The binder covers a stretch of β-strands and an adjoining loop on a PH domain-containing protein from Mucilaginibacter, a surface that mixes aromatic, aliphatic and charged side chains. All structures and binding outcomes described here are computer predictions, not measurements.

Target sequence: MHLYTFIMDYKGGTYISQAEAADEQEAMIRWIENLETSEIKGFSKSDKRKIIKLGFSDDDKAIQITGMQNVWYFNARTKKGFAGINIIKTDK

Starting sequence of the 68-residue minibinder: SSELIAELRRGGVVVEVYELPGGRALLRARLEDDPDFVQELVFADTDPEMVRQIQQRALNQVVQALAQ

Each round makes substitutions in the parent, the best binder so far, and they are carried forward only if predicted binding improves.

Round 1 makes D45N, I54K and R57L. In the parent, loop residue D45 hydrogen-bonds to target T66, while on the helix I54 rests against target Y73 and R57 bonds to the backbone of target D59 and K61. Once this variant is considered, binding is expected to fall sharply, and no reliable complex emerges. Leucine cannot make arginine's side-chain hydrogen bonds, and lysine brings charge to a nonpolar contact, so either may contribute.

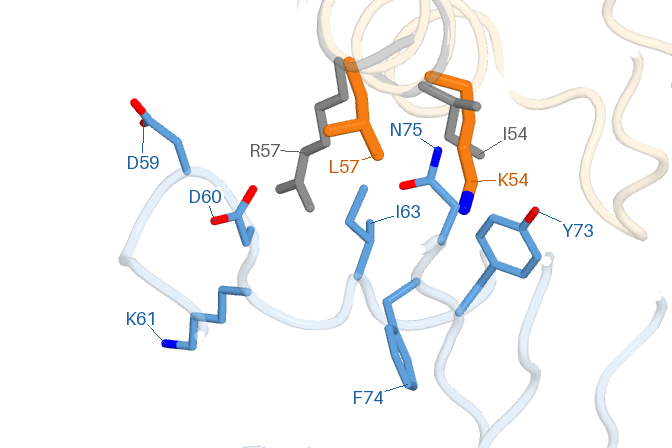
R57L and I54K on the parent's pose, with old side chains gray, new ones orange and target residues, including D59, K61 and Y73, blue. The close-ups each come from a single predicted structure, whose polar contacts are dashed; the description keeps to bonds found in a majority of the models.

Round 2 combines L41Q, F43W and R57Y. On the binder's fourth strand, L41 lies against target N75 and F82, and F43 against target Y73; R57 holds the target loop. Scoring suggests much poorer binding, with no dependable placement. A polar residue at 41 and bulkier rings at 43 and 57 may fit badly.

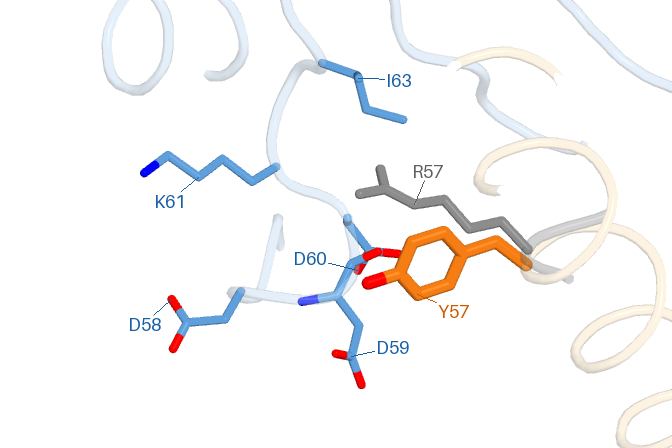
R57Y on the parent's pose, near target D59, D60 and K61.

Round 3 introduces Q39I, L41A and V42I along that strand. Q39 hydrogen-bonds to target R77, L41 covers target F82, and V42 only grazes target D9 and Y73. Relative to the parent, this is predicted to be a far poorer binder, and its position is uncertain. Isoleucine cannot bond to the arginine, and alanine probably leaves a gap where leucine sat.

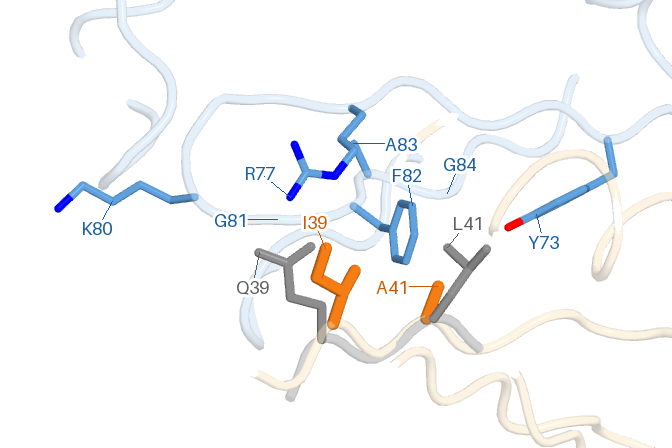
Q39I and L41A on the parent's pose, beside target R77 and F82.

Round 4 tests D45F, D47H and Q53L. Both loop aspartates contact target T66, and helix residue Q53 leans on target I63. Predicted binding goes down steeply, leaving no trustworthy complex. Phenylalanine's inability to replace the side-chain hydrogen bonding of D45 is one plausible cause.

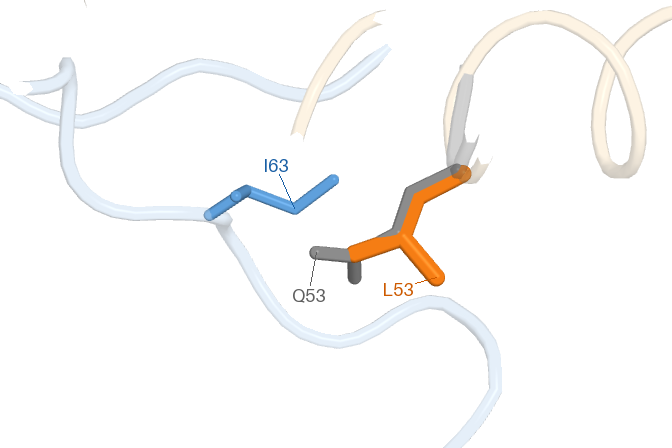
Q53L on the parent's pose, next to target I63.

Round 5 makes L27P, E40V and L41M. Strand residues L27 and E40 brush target F82, which L41 contacts more fully. For this variant, binding is expected to decrease greatly, without a settled binding mode. Proline lacks the backbone NH used in strand pairing, so the damage may lie in the binder's own sheet.

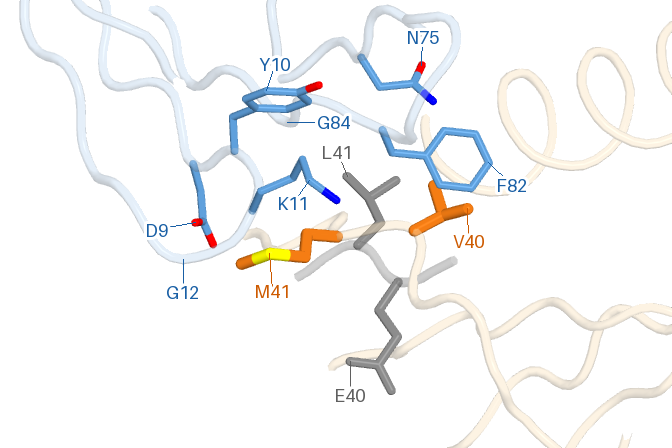
L41M and E40V on the parent's pose, near target N75 and F82.

Round 6 brings A29L, M50Q and I54R. Strand residue A29 meets target F82, and helix residues M50 and I54 meet target I63 and Y73, respectively. Scoring suggests far weaker binding, and the model cannot place the binder with confidence. Leucine may crowd the phenylalanine, while the other two substitutions make nonpolar contacts polar.

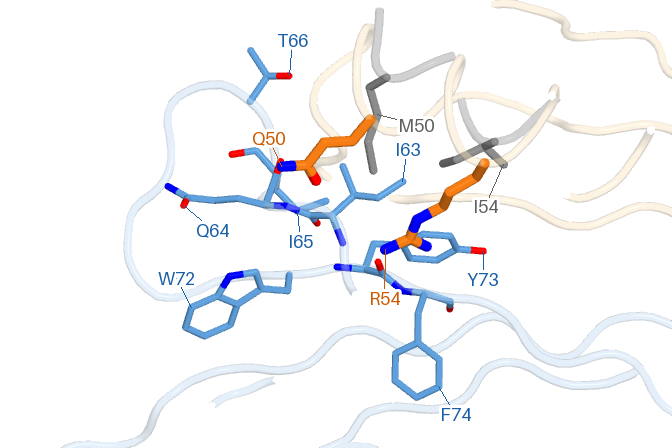
I54R and M50Q on the parent's pose, near target I63 and Y73.

Round 7 combines Q39E, A44P and M50R. Q39 bonds to target R77, loop residue A44 scarcely reaches target I65, and M50 rests on target I63. Relative to the parent, these make a much better predicted binder, which becomes the new parent. E39 forms a salt bridge with target R77, and P44 sits against target I65 and Y73. R50 keeps the I63 contact and adds a hydrogen bond to the backbone of target Q64, while binder I54 now also reaches I63. Charge pairing, a stiffer loop and the added bond could each help, but their shares cannot be separated.

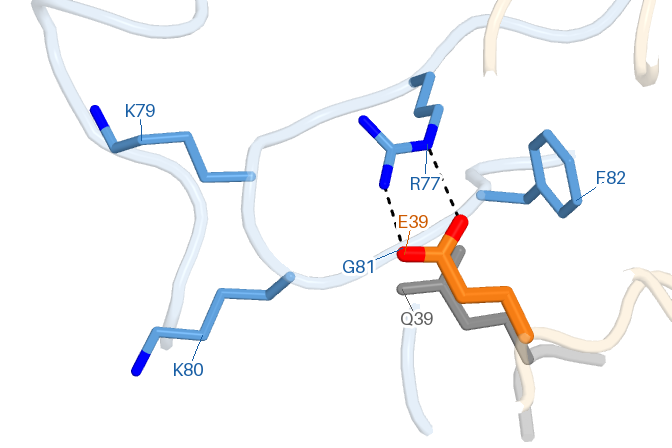
Q39E beside target R77, G81 and F82.

Round 8 introduces G23R, Q55A and Q64E. Loop residue G23 and helix residue Q55 have no persistent target contact, while the binder's Q64 touches target L54. Predicted binding goes up, and all three substitutions pass into the parent. R23 hydrogen-bonds to the backbone of target T66, whereas A55 and E64 make no lasting contact. The arginine's reach is the most visible explanation, although alanine might also stabilize the helix.

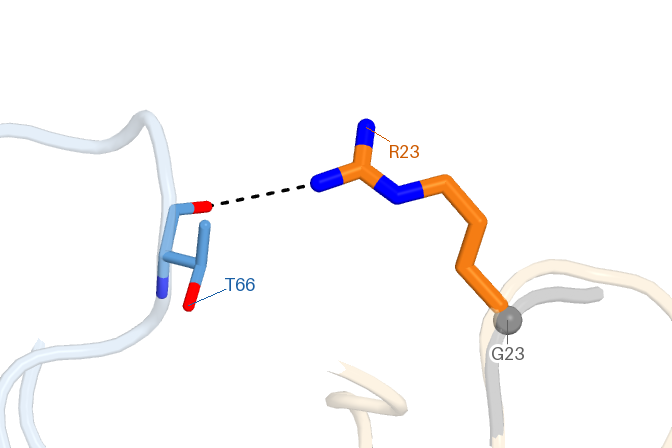
G23R with target T66.

Round 9 tests L41E, R57A and Q61Y. L41 lies on target N75 and F82, R57 now contacts target D60 and bonds to the K61 backbone, and helix residue Q61 hydrogen-bonds to target N75. With this variant, binding is expected to drop sharply, and no credible complex is found. Charge against an aromatic ring and the disruption of two polar anchors are likely costs.

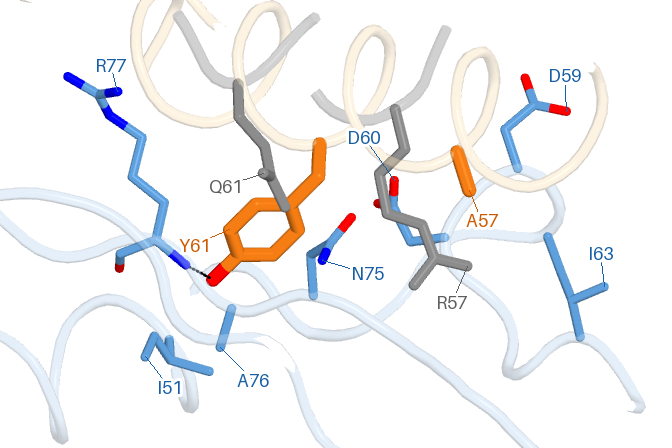
Q61Y and R57A near target D60, N75 and R77.

Round 10 makes L41Y, D45S and Q68H. L41 adjoins target F82, D45 bonds to target T66, and the terminal Q68 only skims target K50. Scoring suggests much poorer binding, with the binder's placement unresolved. Tyrosine may be too large for the leucine's site, and serine too short to reach the threonine.

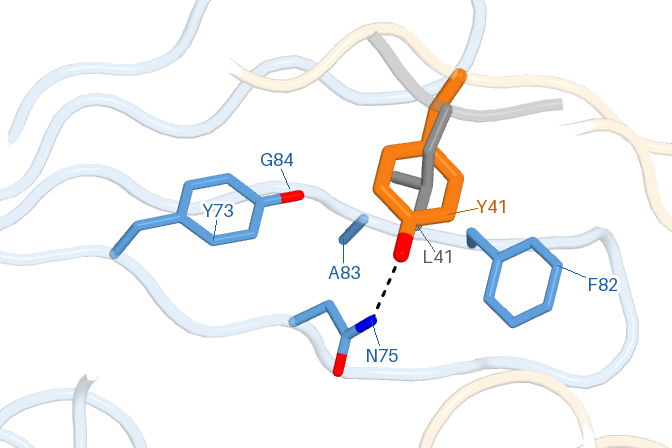
L41Y near target Y73, N75 and F82.

Round 11 combines R23A, F43Y and R50K. R23 bonds to the target T66 backbone, F43 lies on target Y73, and R50 engages target I63 and Q64. Relative to the parent, the result is a poorer predicted binder. Y43 and K50 preserve those contacts, and K50 adds a bond to target T66. However, A23 loses its hold, and binder L27 and D47 slip from target F82 and T66, respectively. These losses may outweigh the new interactions.

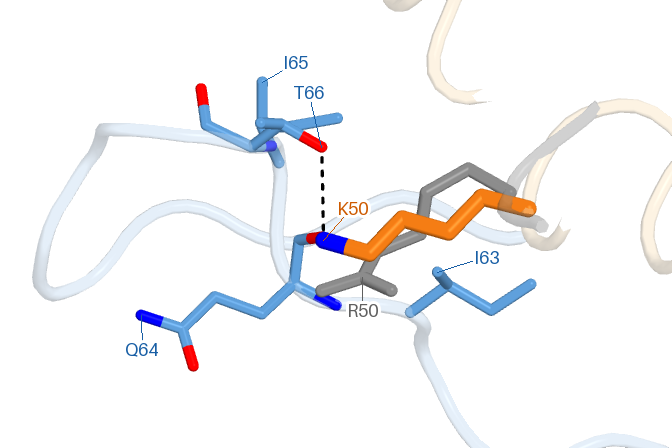
R50K beside target I63, Q64 and T66.

Round 12 brings D45S, R57A and Q68L, replacing residues that contact target T66, target D60 and K61, and, faintly, target K50. Predicted binding goes down. S45 and L68 make no stable contact, A57 hardly reaches the target, and binder R23 loses its bond to T66. A new bond from binder N60 to target D59 apparently fails to compensate. Since a complex is still modelled, neither D45S nor R57A alone seems to explain the unresolved placements in rounds 9 and 10.

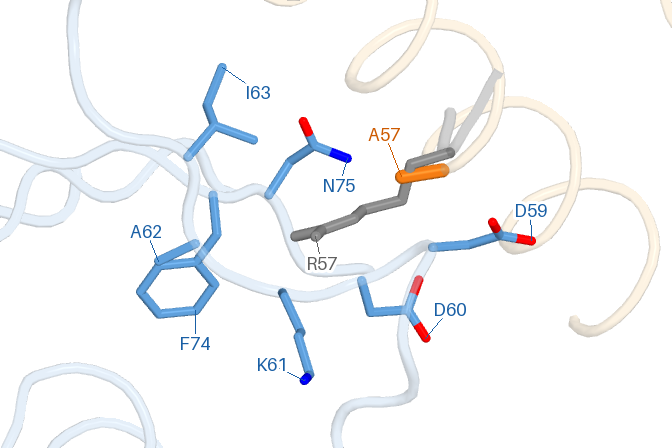
R57A near target D59, D60 and K61.

Round 13 introduces E39Y, R50Y and Q68M. E39 pairs with target R77, R50 bonds to the target Q64 backbone, and Q68 grazes target K50. Once these are considered, binding is expected to decrease substantially. Y39 still lies on target G81 and F82 but has no salt bridge, Y50 bonds to the target I63 backbone instead, and M68 makes no regular contact. Binder L27 and A29 both leave target F82, suggesting that the rings disturb the fit around it.

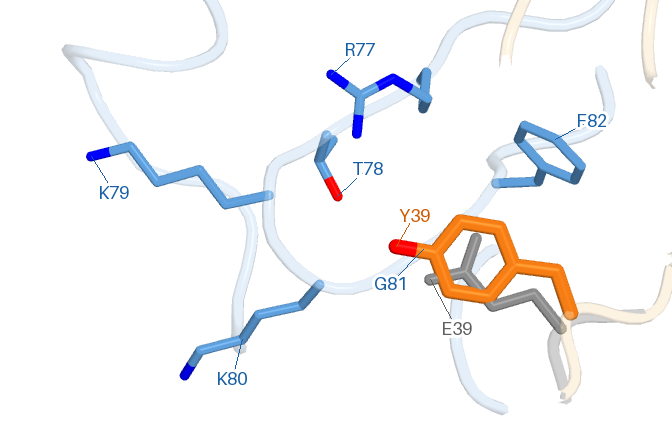
E39Y beside target R77, G81 and F82.

Round 14 tests G12D, E39Q and E64Q. Binder G12, in a loop, and E64 have no sustained target contact, while E39 pairs with target R77. Scoring suggests poorer binding. Q39 retains only a hydrogen bond to R77, binder Q64 regains target L54, D12 stays clear, and binder I54 loses target I63. This supports a role for the charge at 39, without isolating it.

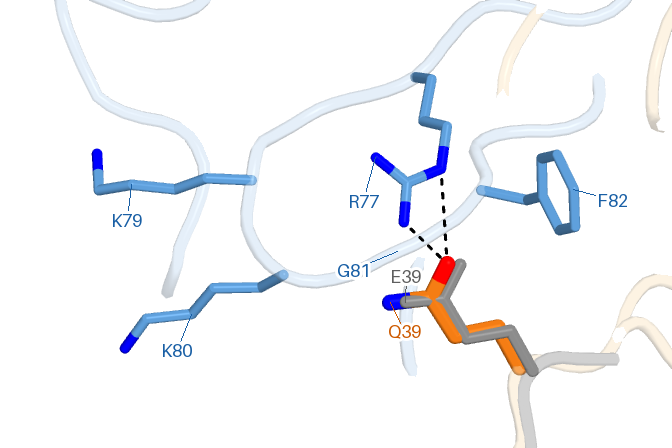
E39Q beside target R77 and F82.

Round 15 makes F37L, L41F and R57Q. Loop residue F37 brushes target R77, L41 meets target N75 and F82, and R57 contacts target D60 and K61. Against the parent, this is predicted to be a far poorer binder. L37 loses contact, but F41 adds target Y73, and Q57 bonds to the backbone of target D59, K61 and N75. Meanwhile, binder Q61 loses a bond to N75, and L27 leaves F82. The contacts do not readily explain so large a decline.

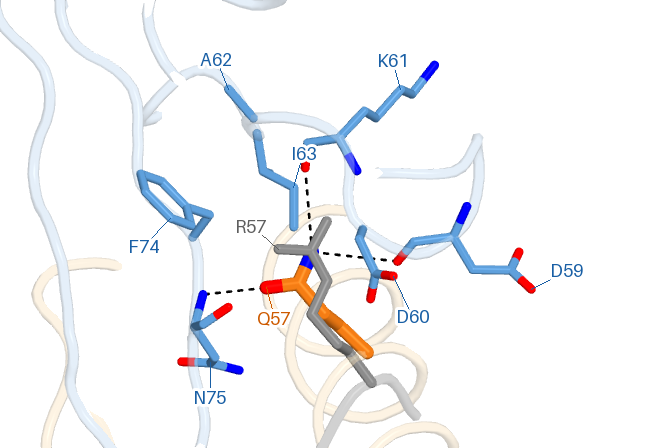
R57Q near target D59, K61 and N75.

Round 16 combines R23K, L41K and A65N. R23 bonds to target T66, L41 rests on target N75 and F82, and helix residue A65 just reaches target R77. Predicted binding goes down. K23 keeps the backbone bond, N65 lies against R77, and K41 forms a salt bridge with target D9 while still touching F82. However, K41 leaves N75, and binder Q61 loses a bond to that residue, which the new charge pair may not repay.

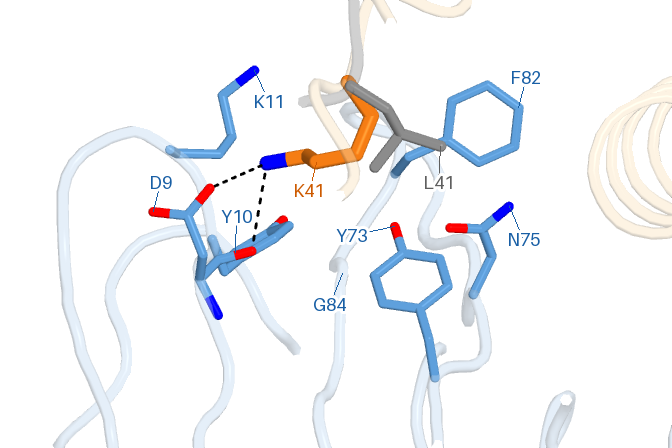
L41K near target D9, N75 and F82.

Round 17 brings E39Y, E40Q and R57F. E39 pairs with target R77, E40 skims target F82, and R57 bonds to the target K61 backbone. With this variant, binding is expected to fall greatly, and no reliable complex emerges. Losing both the salt bridge and the arginine's hydrogen bond is a likely reason.

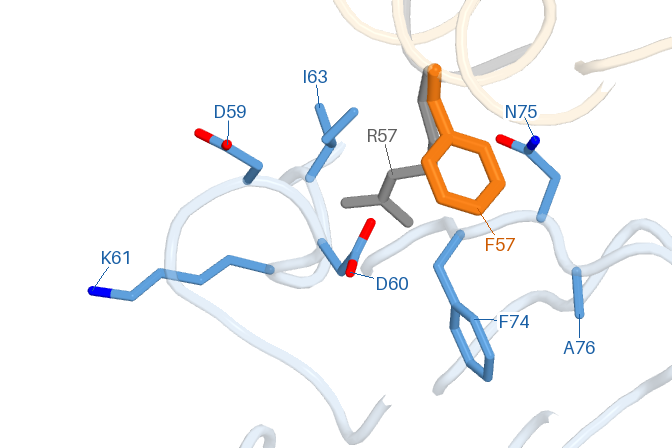
R57F on the parent's pose, near target D59, D60 and K61.

The best design overall comes from round 8 and carries G23R, Q39E, A44P, M50R, Q55A and Q64E. Its interface is modelled with confidence, and its predicted binding far exceeds that of the starting design.

Final sequence: SSELIAELRRGGVVVEVYELPGRRALLRARLEDDPDFVEELVFPDTDPERVRQIAQRALNQVVEALAQ

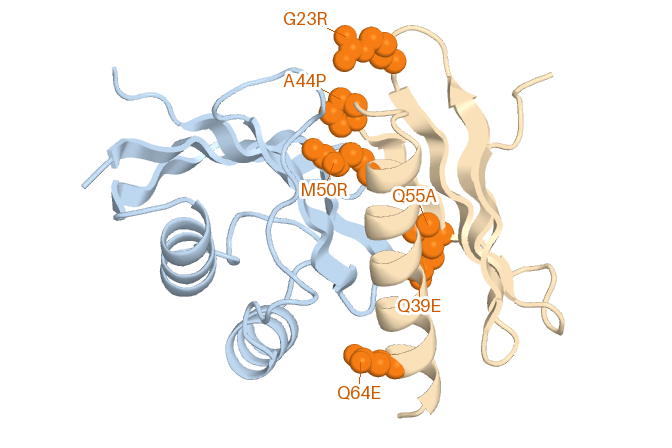
The final complex, with the target pale blue, the binder pale orange and side chains that differ from the start as orange spheres.

The predictions favor a close-fitting nonpolar center flanked by polar anchors, although no substitution is tested alone. Target F82 is covered by binder L27, A29, L41, A58 and V62, and target Y73 by F43, P44 and I54. Leucine appears best suited to position 41, since every variant replacing it fares worse, whether the new side chain is small, polar, charged, aromatic or methionine.

Around this center, the predictions favor glutamate at 39 opposite target R77 and glutamine at 61 for hydrogen bonding to target N75. Along the target loop, they favor aspartate at 45 for T66 and arginines at 23, 50 and 57, long enough to reach the backbone of T66, Q64 and K61, respectively. They argue against aromatic rings at 39, 45, 50, 57 and 61, short side chains at 45 and 57, positive charge at 54, and new contacts gained at the expense of those around target F82 and N75.